The binder covers a largely hydrophobic face of a DUF302 domain-containing protein from the Terrabacteria group. This surface spans several strands and their flanking helices and loops, with charged side chains scattered among the nonpolar ones. The binder is a 64-residue minibinder with two helices joined by an acidic stretch.

Target sequence: MQFDYTVSTQKPFAEAVEAVQAALTDSGFRVQFVHDVQETLAEKGFEREPLTIIETCNAKHAHAVLAADPKIALMLPCPVVVYEQNGERFISTLKPSVIGDFYPEADIADAAAAVEKVLVAVIETAR

Starting binder sequence: SDKEDLIRLAQAAMFRMEILALQLEDKDDDDDDDDDDDDEAREFFRQQLEFYADFMRRILERLS

A model of the two together, with the target as the first chain:
Amino acid sequence: MQFDYTVSTQKPFAEAVEAVQAALTDSGFRVQFVHDVQETLAEKGFEREPLTIIETCNAKHAHAVLAADPKIALMLPCPVVVYEQNGERFISTLKPSVIGDFYPEADIADAAAAVEKVLVAVIETAR
Amino acid sequence: SDKEDLIRLAQAAMFRMEILALQLEDKDDDDDDDDDDDDEAREFFRQQLEFYADFMRRILERLS
């Protein structure tokens, strides 16, 4: 089972992060937080290759899901991660449809699929 | 296998929970930056952490 959507990029790390933020904003997502995980871990004495988590809020798409179950719609995560591994650089997200399969009672499959389509387009634009 | 996929998914959820916990730890500073934006950020991270905790329980249920 492929639970993530992941692509490689040739963009420098900072440019990839900026491109993801721009594509998210253009698609109706609000970038809530940008977390430089490498820096956070370094402050605690741990080293790793660059990894940045872009936390999002989807105001436009949340409206459609709120008609089904507002509580679940507000909680469905949509982060996008930019990371390096062995000198290669990737842009990745966990598929909303995979998460949605664990919530069959919430009737969010259509909304999860719609959000997933937008996230895939964001990632393809940013790569 | 389905079991291996569920374990990998649980590991991904665990990673997100660890990172969210670190973000909450940073927002719990006792400093003079006591504005509403910090309260919104803390509430956002708490809600996400609660979501991933519930998601983890559902993953583990399928593993049993």
């Amino acid at each position: 089972m492929q639970f993530d959507y992941t692509v490689s990029t040739q963009k420098p790390f900072a440019e990839a992060v900026e491109a993801v933020q721009a594509a998210l904003t253009d698609s109706g997502f609000r970038v809530q937080f940008v977390h430089d995980v490498q820096e956070t871990l370094a402050e605690k004495g741990f080293e790793r290759e660059p990894l940045t988590i872009i936390e999002t809020c989807n105001a436009k798409h949340a409206h459609a899901v709120l008609a089904a179950d507002p509580k679940i719609a507000l909680m469905l995560p949509c982060p996008v991660v930019v990371y390096e591994q062995n000198g290669e650089r990737f842009i990745s997200t966990l598929k909303p449809s995979v998460i949605g399969d664990f919530y069959p009672e919430a009737d969010i499959a259509d909304a999860a699929a719609a959000v997933e389509k937008v996230l895939v387009a964001v990632i393809e634009t940013a790569r | 296998s389905d079991k291996e996929d569920l374990i990998r998914l649980a590991q991904a959820a665990m990673f997100r929970m660890e990172i969210l916990a670190l973000q909450l730890e940073d927002k719990d500073d006792d400093d003079d930056d006591d504005d509403d934006d910090d309260d919104e950020a803390r509430e956002f991270f708490r809600q996400q952490l609660e979501f991933y905790a519930d998601f983890m329980r559902r993953i583990l249920e399928r593993l049993s």

All structures and outcomes here are computed predictions of the interface, not measurements. Each round mutates the current lead, meaning the best binder so far, which at first is the starting sequence.

Round 1 tests D5E+R16A+L22A in helix 1. D5 hydrogen-bonds to the backbone of target M1, R16 lies against target I53 and forms a salt bridge with target E55, and L22 touches target K44. The predicted effect on target engagement is a reduction, so the lead stays. E5 only grazes the target's N-terminus, and neither alanine keeps a steady contact. Lost interface probably explains the drop, though no single mutation can be blamed.

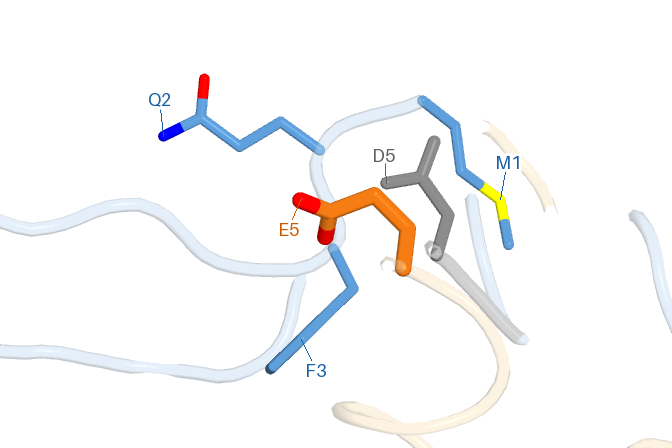
D5E near target M1, Q2 and F3, with the old side chain gray, the new one orange and target residues blue. Here and below, any dashes link polar atoms that lie close in one sampled model; the discussion ignores those that don't recur across predictions.

Round 2 tries Q23M+E25Y. In helix 1, Q23 touches and hydrogen-bonds to target H35, while E25 pairs with target K44. The takeaway is that predicted binding holds steady, and the lead is unchanged. M23 still lies against H35 without the hydrogen bond, and Y25 has no stable partner. The salt bridge seems dispensable, as exposed ones often are.

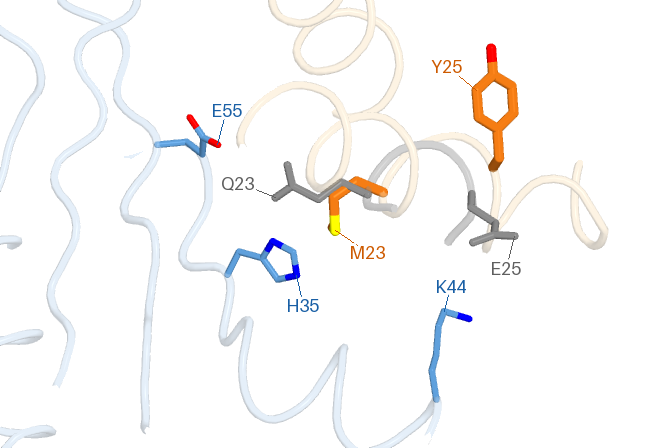
Q23M+E25Y with target H35, K44 and E55.

Round 3 introduces R16H+I19M+D30A. R16 meets target I53 and E55, I19 touches target V37 and I53, and D30 in the binder's loop has no steady contact. This variant is predicted to be a stronger binder and becomes the current lead. H16 gives up the salt bridge but touches target I53 and P79, M19 extends its reach to target H35, and A30 stays off the interface. A compact ring and a flexible methionine may fit this mostly nonpolar patch better, although their contributions cannot be separated.

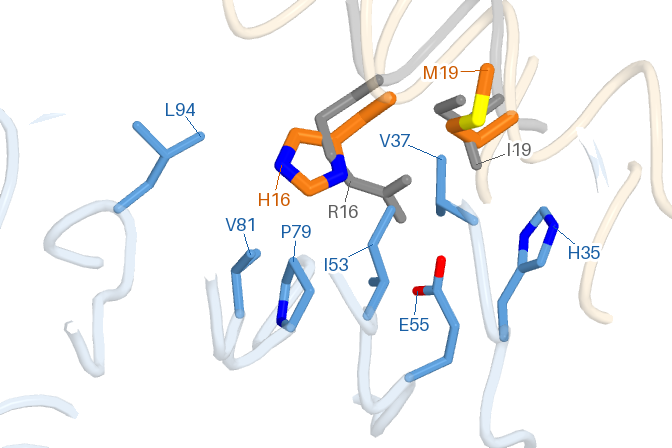
R16H+I19M with target H35, V37, I53, E55, P79, V81 and L94.

Round 4 combines Q23E+A41I. Q23 now touches target F33 as well as H35, while A41 in helix 2 has no stable contact. After these mutations, the binder is expected to hold the target more loosely, and both are dropped. E23 keeps F33 but loses H35 altogether, and I41 just brushes target Q32. Placing a negative charge beside an aromatic ring is a plausible cost.

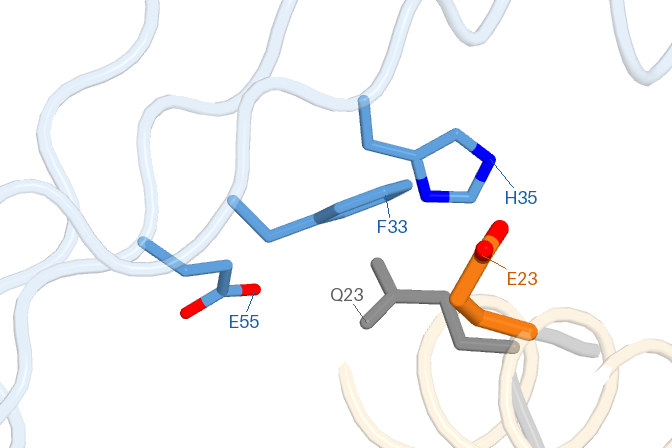
Q23E with target F33, H35 and E55.

Round 5 makes A13V+E43A, one in each helix, at positions with no steady target contact. Modelled engagement is comparable to that of the current lead, which is retained. Neither new side chain engages the target, which probably explains the indifference.

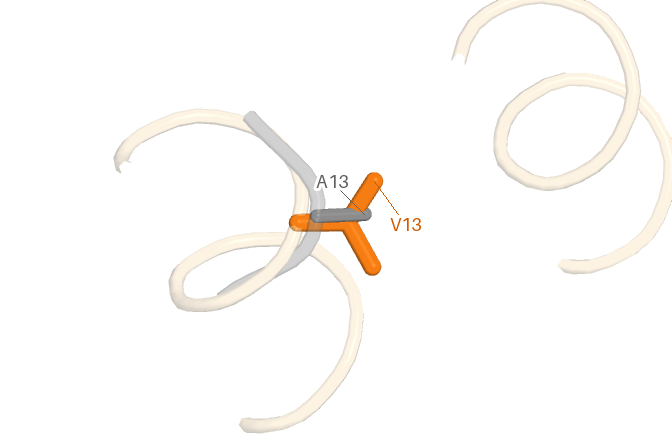
A13V, with no target residue close enough to draw.

Round 6 tests F15L+F55W+R62Y. F15 in helix 1 rests on target L51 and I53. In helix 2, F55 contacts target I99, F102 and Y103, and R62 touches target F102 and hydrogen-bonds to the backbone of target D101. Predicted binding deteriorates sharply, and the lead stands. L15 loses its contacts and Y62 loses the hydrogen bond, while W55 additionally reaches target L94. Leucine may be too short at 15, or tryptophan too bulky at 55.

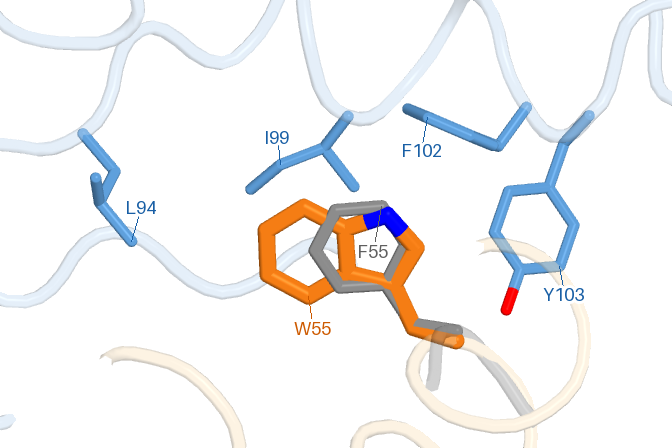
F55W with target L94, I99, F102 and Y103.

Round 7 makes the single mutation F45I, at a helix 2 position that touches target F33. The F45I variant is a stronger binder in the prediction and takes over as the current lead. I45 keeps the F33 contact, and the binder's neighboring F44 gains contacts with target F33 and T56. The smaller, still hydrophobic side chain probably lets the helix settle more snugly against the strands.

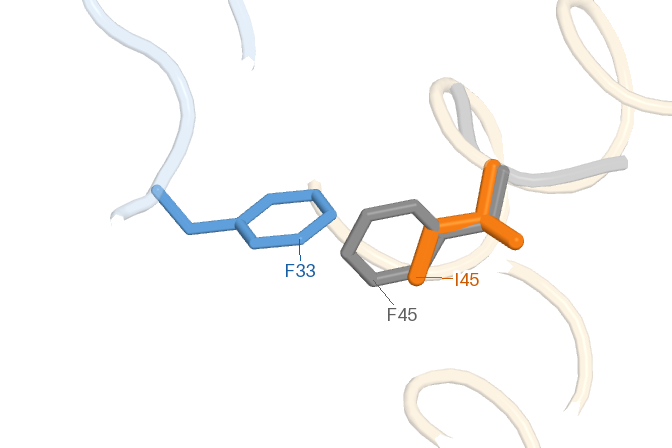
F45I beside target F33.

Round 8 pairs L22Y+Q23E. L22 lies along target T40 and K44, and Q23 meets target F33 and H35. With this pair, the computed hold is looser than the current lead's, so neither is kept. Y22 preserves the leucine's contacts, whereas E23 again loses H35, making the glutamate the likelier cause.

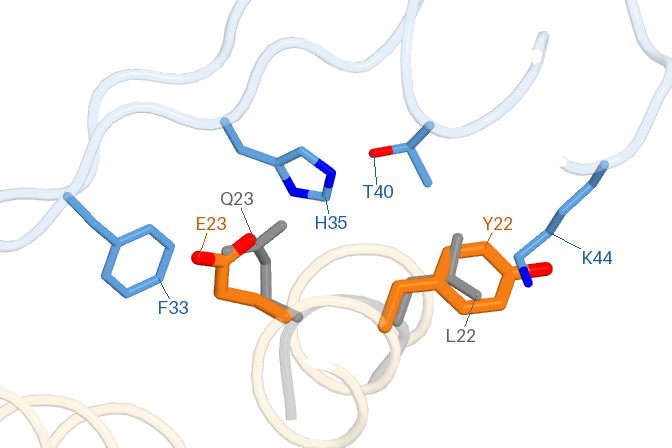
L22Y+Q23E with target F33, H35, T40 and K44.

Round 9 tests F51N alone. F51 in helix 2 sits among target M75, P77, I99 and Y103. Predicted engagement is greatly reduced, and the lead stays. N51 retains only M75, and the binder's Q48 loses its hydrogen bond to that residue's backbone. A small polar amide presumably cannot fill the hydrophobic pocket that the ring occupied.

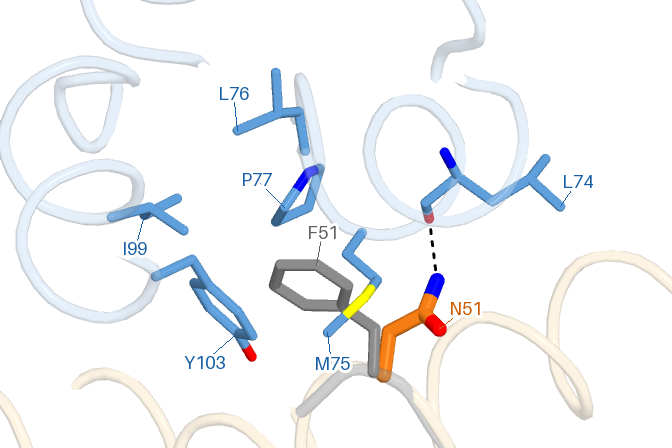
F51N with target L74, M75, L76, P77, I99 and Y103.

Round 10 applies R8E+F15N+L22K to helix 1. R8 touches target F3, F15 covers target L51 and I53, and L22 meets target T40 and K44. The upshot is much weaker predicted binding, and the set is discarded. E8 and N15 have no steady contacts, and K22 keeps only T40. Uncovering the nonpolar patch under F15 is a likely cost, and K22 may also be repelled by target K44.

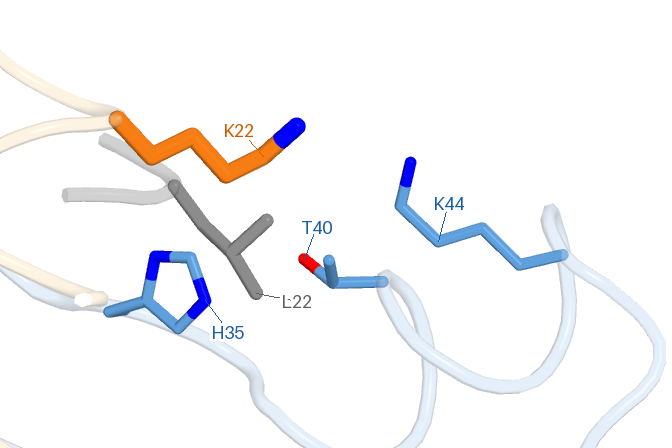
L22K with target H35, T40 and K44.

Round 11 tries D26K, reversing a charge late in helix 1 where there is no stable target contact. The variant is predicted to bind much like the current lead and is not adopted. K26 only skims target T40 and E43, apparently too lightly for the opposite charges to matter.

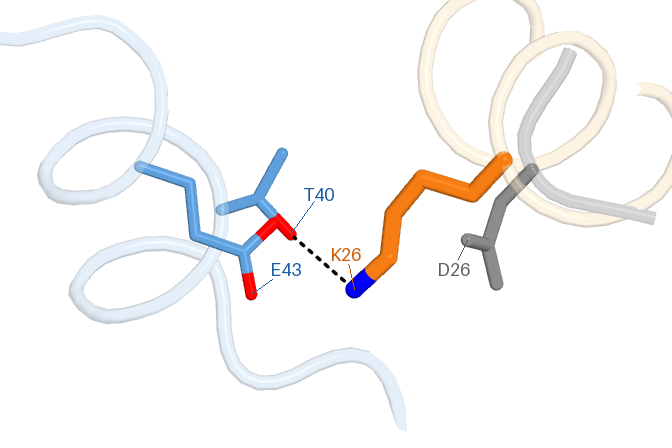
D26K near target T40 and E43.

Round 12 tests Q48S. Q48 in helix 2 hydrogen-bonds to the backbone of target M75 and touches target P77. After Q48S, the modelled grip is looser, so glutamine stays. S48 makes only glancing contact with M75. Serine is polar too, but seems too short to reach the backbone of this target loop.

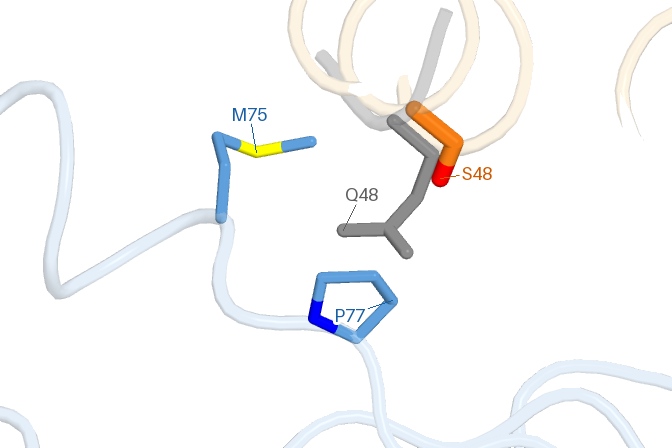
Q48S with target M75 and P77.

Round 13 makes R62M near the end of helix 2, where arginine touches target F102 and bonds to the backbone of target D101. The computed effect on engagement is negligible, and the lead remains. M62 keeps the F102 contact without the hydrogen bond. That bond therefore seems to add little, and its loss is unlikely to explain round 6.

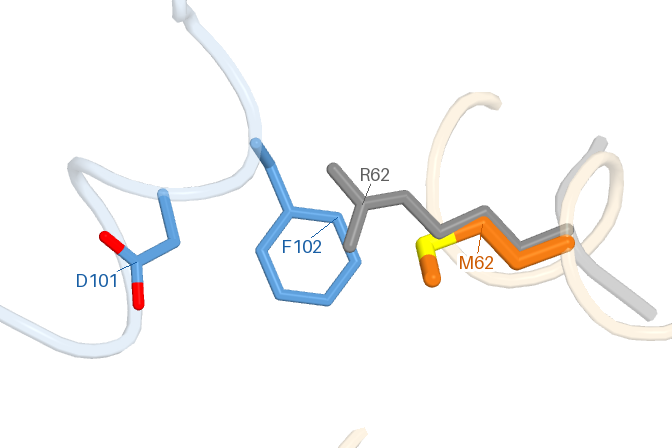
R62M with target D101 and F102.

Round 14 combines L22Y+K27R+E43A. L22 contacts target T40 and K44, while the binder's K27 and E43 have no steady partners. Overall, predicted binding holds level, and nothing is carried forward. Y22 keeps both contacts, R27 grazes target F33, and A43 stays clear. Tyrosine appears tolerated at 22, which points further toward Q23E as the problem in round 8.

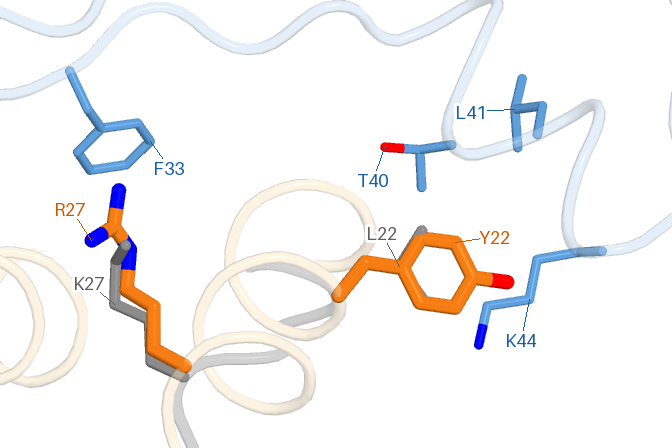
L22Y+K27R with target F33, T40, L41 and K44.

Round 15 tests L6K+A12S+F15N in helix 1. L6 rests against target F102, A12 lightly touches target F3, and F15 covers target L51 and I53. This variant is predicted to be a far weaker binder than the current lead and is set aside. K6 leaves F102 and only brushes F3, while S12 and N15 make no stable contact. Polar groups probably suit this nonpolar surface poorly. Every variant lacking F15 fares much worse, though each carries other mutations too.

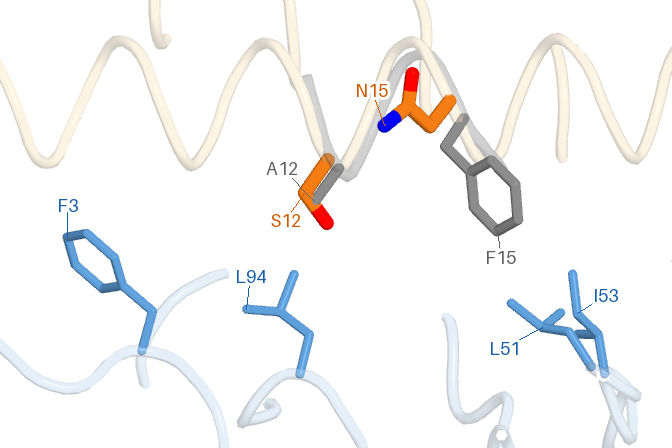
F15N+A12S with target F3, L51, I53 and L94.

Round 16 joins K27R+A41I, at positions that have no steady target contact in the current lead. After these mutations, the binder is predicted to hold on more tightly, and it becomes the new lead. I41 lies against target F33, and R27 grazes the same ring. Fuller coverage of F33 is the likely benefit. Neither mutation is tested alone, and A41I sits differently here than in round 4, when it came with Q23E and the binder still had F45.

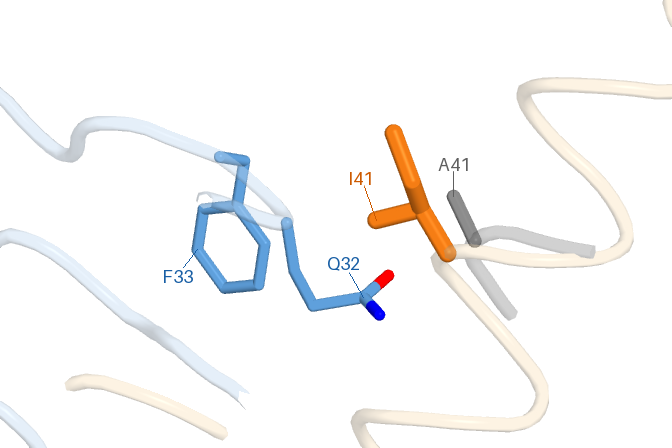
A41I with target Q32 and F33.

Round 17 tries L22Y+Q23E+D26K. L22 touches target T40 and K44, Q23 meets target F33 and H35, and D26 now lies close to the like-charged target E43. Predicted engagement falls, so the lead is kept. Y22 holds its contacts and K26 forms a salt bridge with target E43, but E23 once more loses H35. The new bridge apparently cannot compensate. Since M23 is tolerated without a hydrogen bond, the glutamate's charge or the lost packing is the likelier problem.

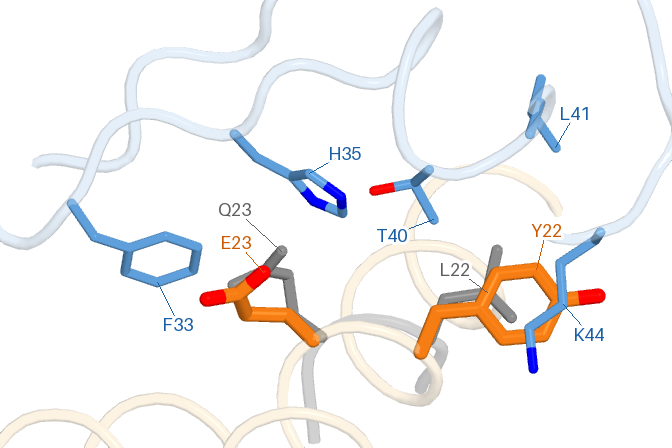
L22Y+Q23E with target F33, H35, T40, L41 and K44.

Round 18 makes A13V+A21R in helix 1 together with D36P in helix 2, all at positions without stable target contacts. The takeaway is little change in predicted binding, and the lead stays. The replacements also remain off the interface, which may be why even a proline is tolerated.

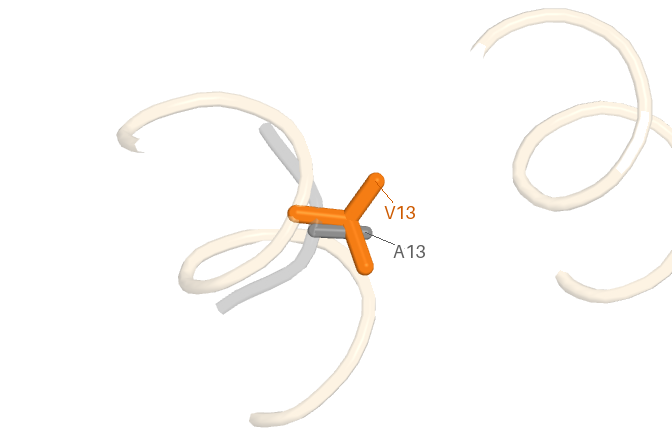
A13V, with no target residue near enough to show.

Round 19 tests R27L+D54A+F55N. R27 brushes target F33, D54 hydrogen-bonds to target Y103, and F55 lies against target I99 and F102, with a backbone hydrogen bond to Y103. This variant is predicted to bind far more weakly and is rejected. It cannot be placed reliably on the target, so its contacts offer no explanation. Removing the ring at 55 from a hydrophobic patch is a reasonable suspect, but the other mutations may contribute.

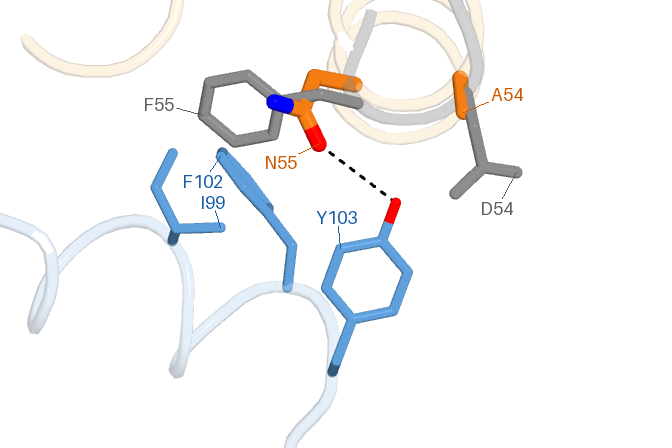
F55N+D54A with target I99, F102 and Y103.

The best design overall is the lead from round 16, which carries R16H+I19M+K27R+D30A+A41I+F45I. It is predicted to bind far better than the starting design, with a confidently modelled interface.

Final binder sequence: SDKEDLIRLAQAAMFHMEMLALQLEDRDDADDDDDDDDDEIREFIRQQLEFYADFMRRILERLS

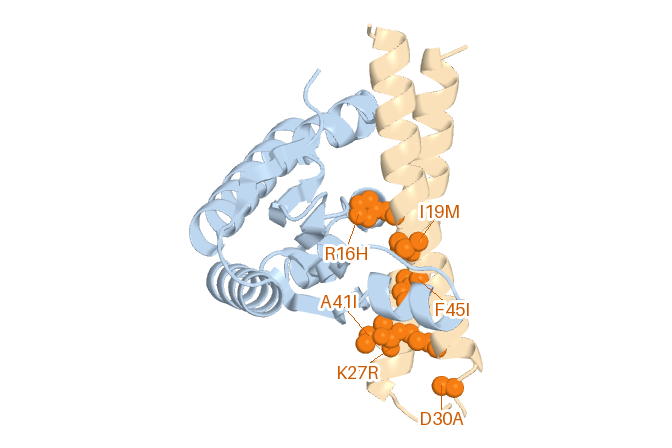
The final complex, with the target pale blue, the binder pale orange and side chains that differ from the start as orange spheres.

For this target, the predictions favor well-fitted hydrophobic side chains supported by a few polar contacts. The clearest anchor is binder F51, in the pocket formed by target M75, L76, P77, I99 and Y103. Phenylalanine also looks preferable at binder position 15, over target L51 and I53, and at 55, against target I99 and F102, although that evidence comes from combined mutations. Around target F33, the models favor isoleucine at binder positions 45 and, less certainly, 41, alongside binder F44. Binder H16 and M19 together suit the patch around target I53.

Among the binder's polar positions, the predictions favor a glutamine at 48, long enough to reach the backbone of target M75, and an uncharged residue at 23 that stays against target H35. Binder positions 13, 21, 25, 26, 36, 43 and 62 tolerate the changes tried, and 22 accepts leucine or tyrosine. The models argue against small or polar replacements for the aromatic anchors, glutamate at 23, shortening the side chain at 48, and relying on a peripheral salt bridge to make up for lost packing.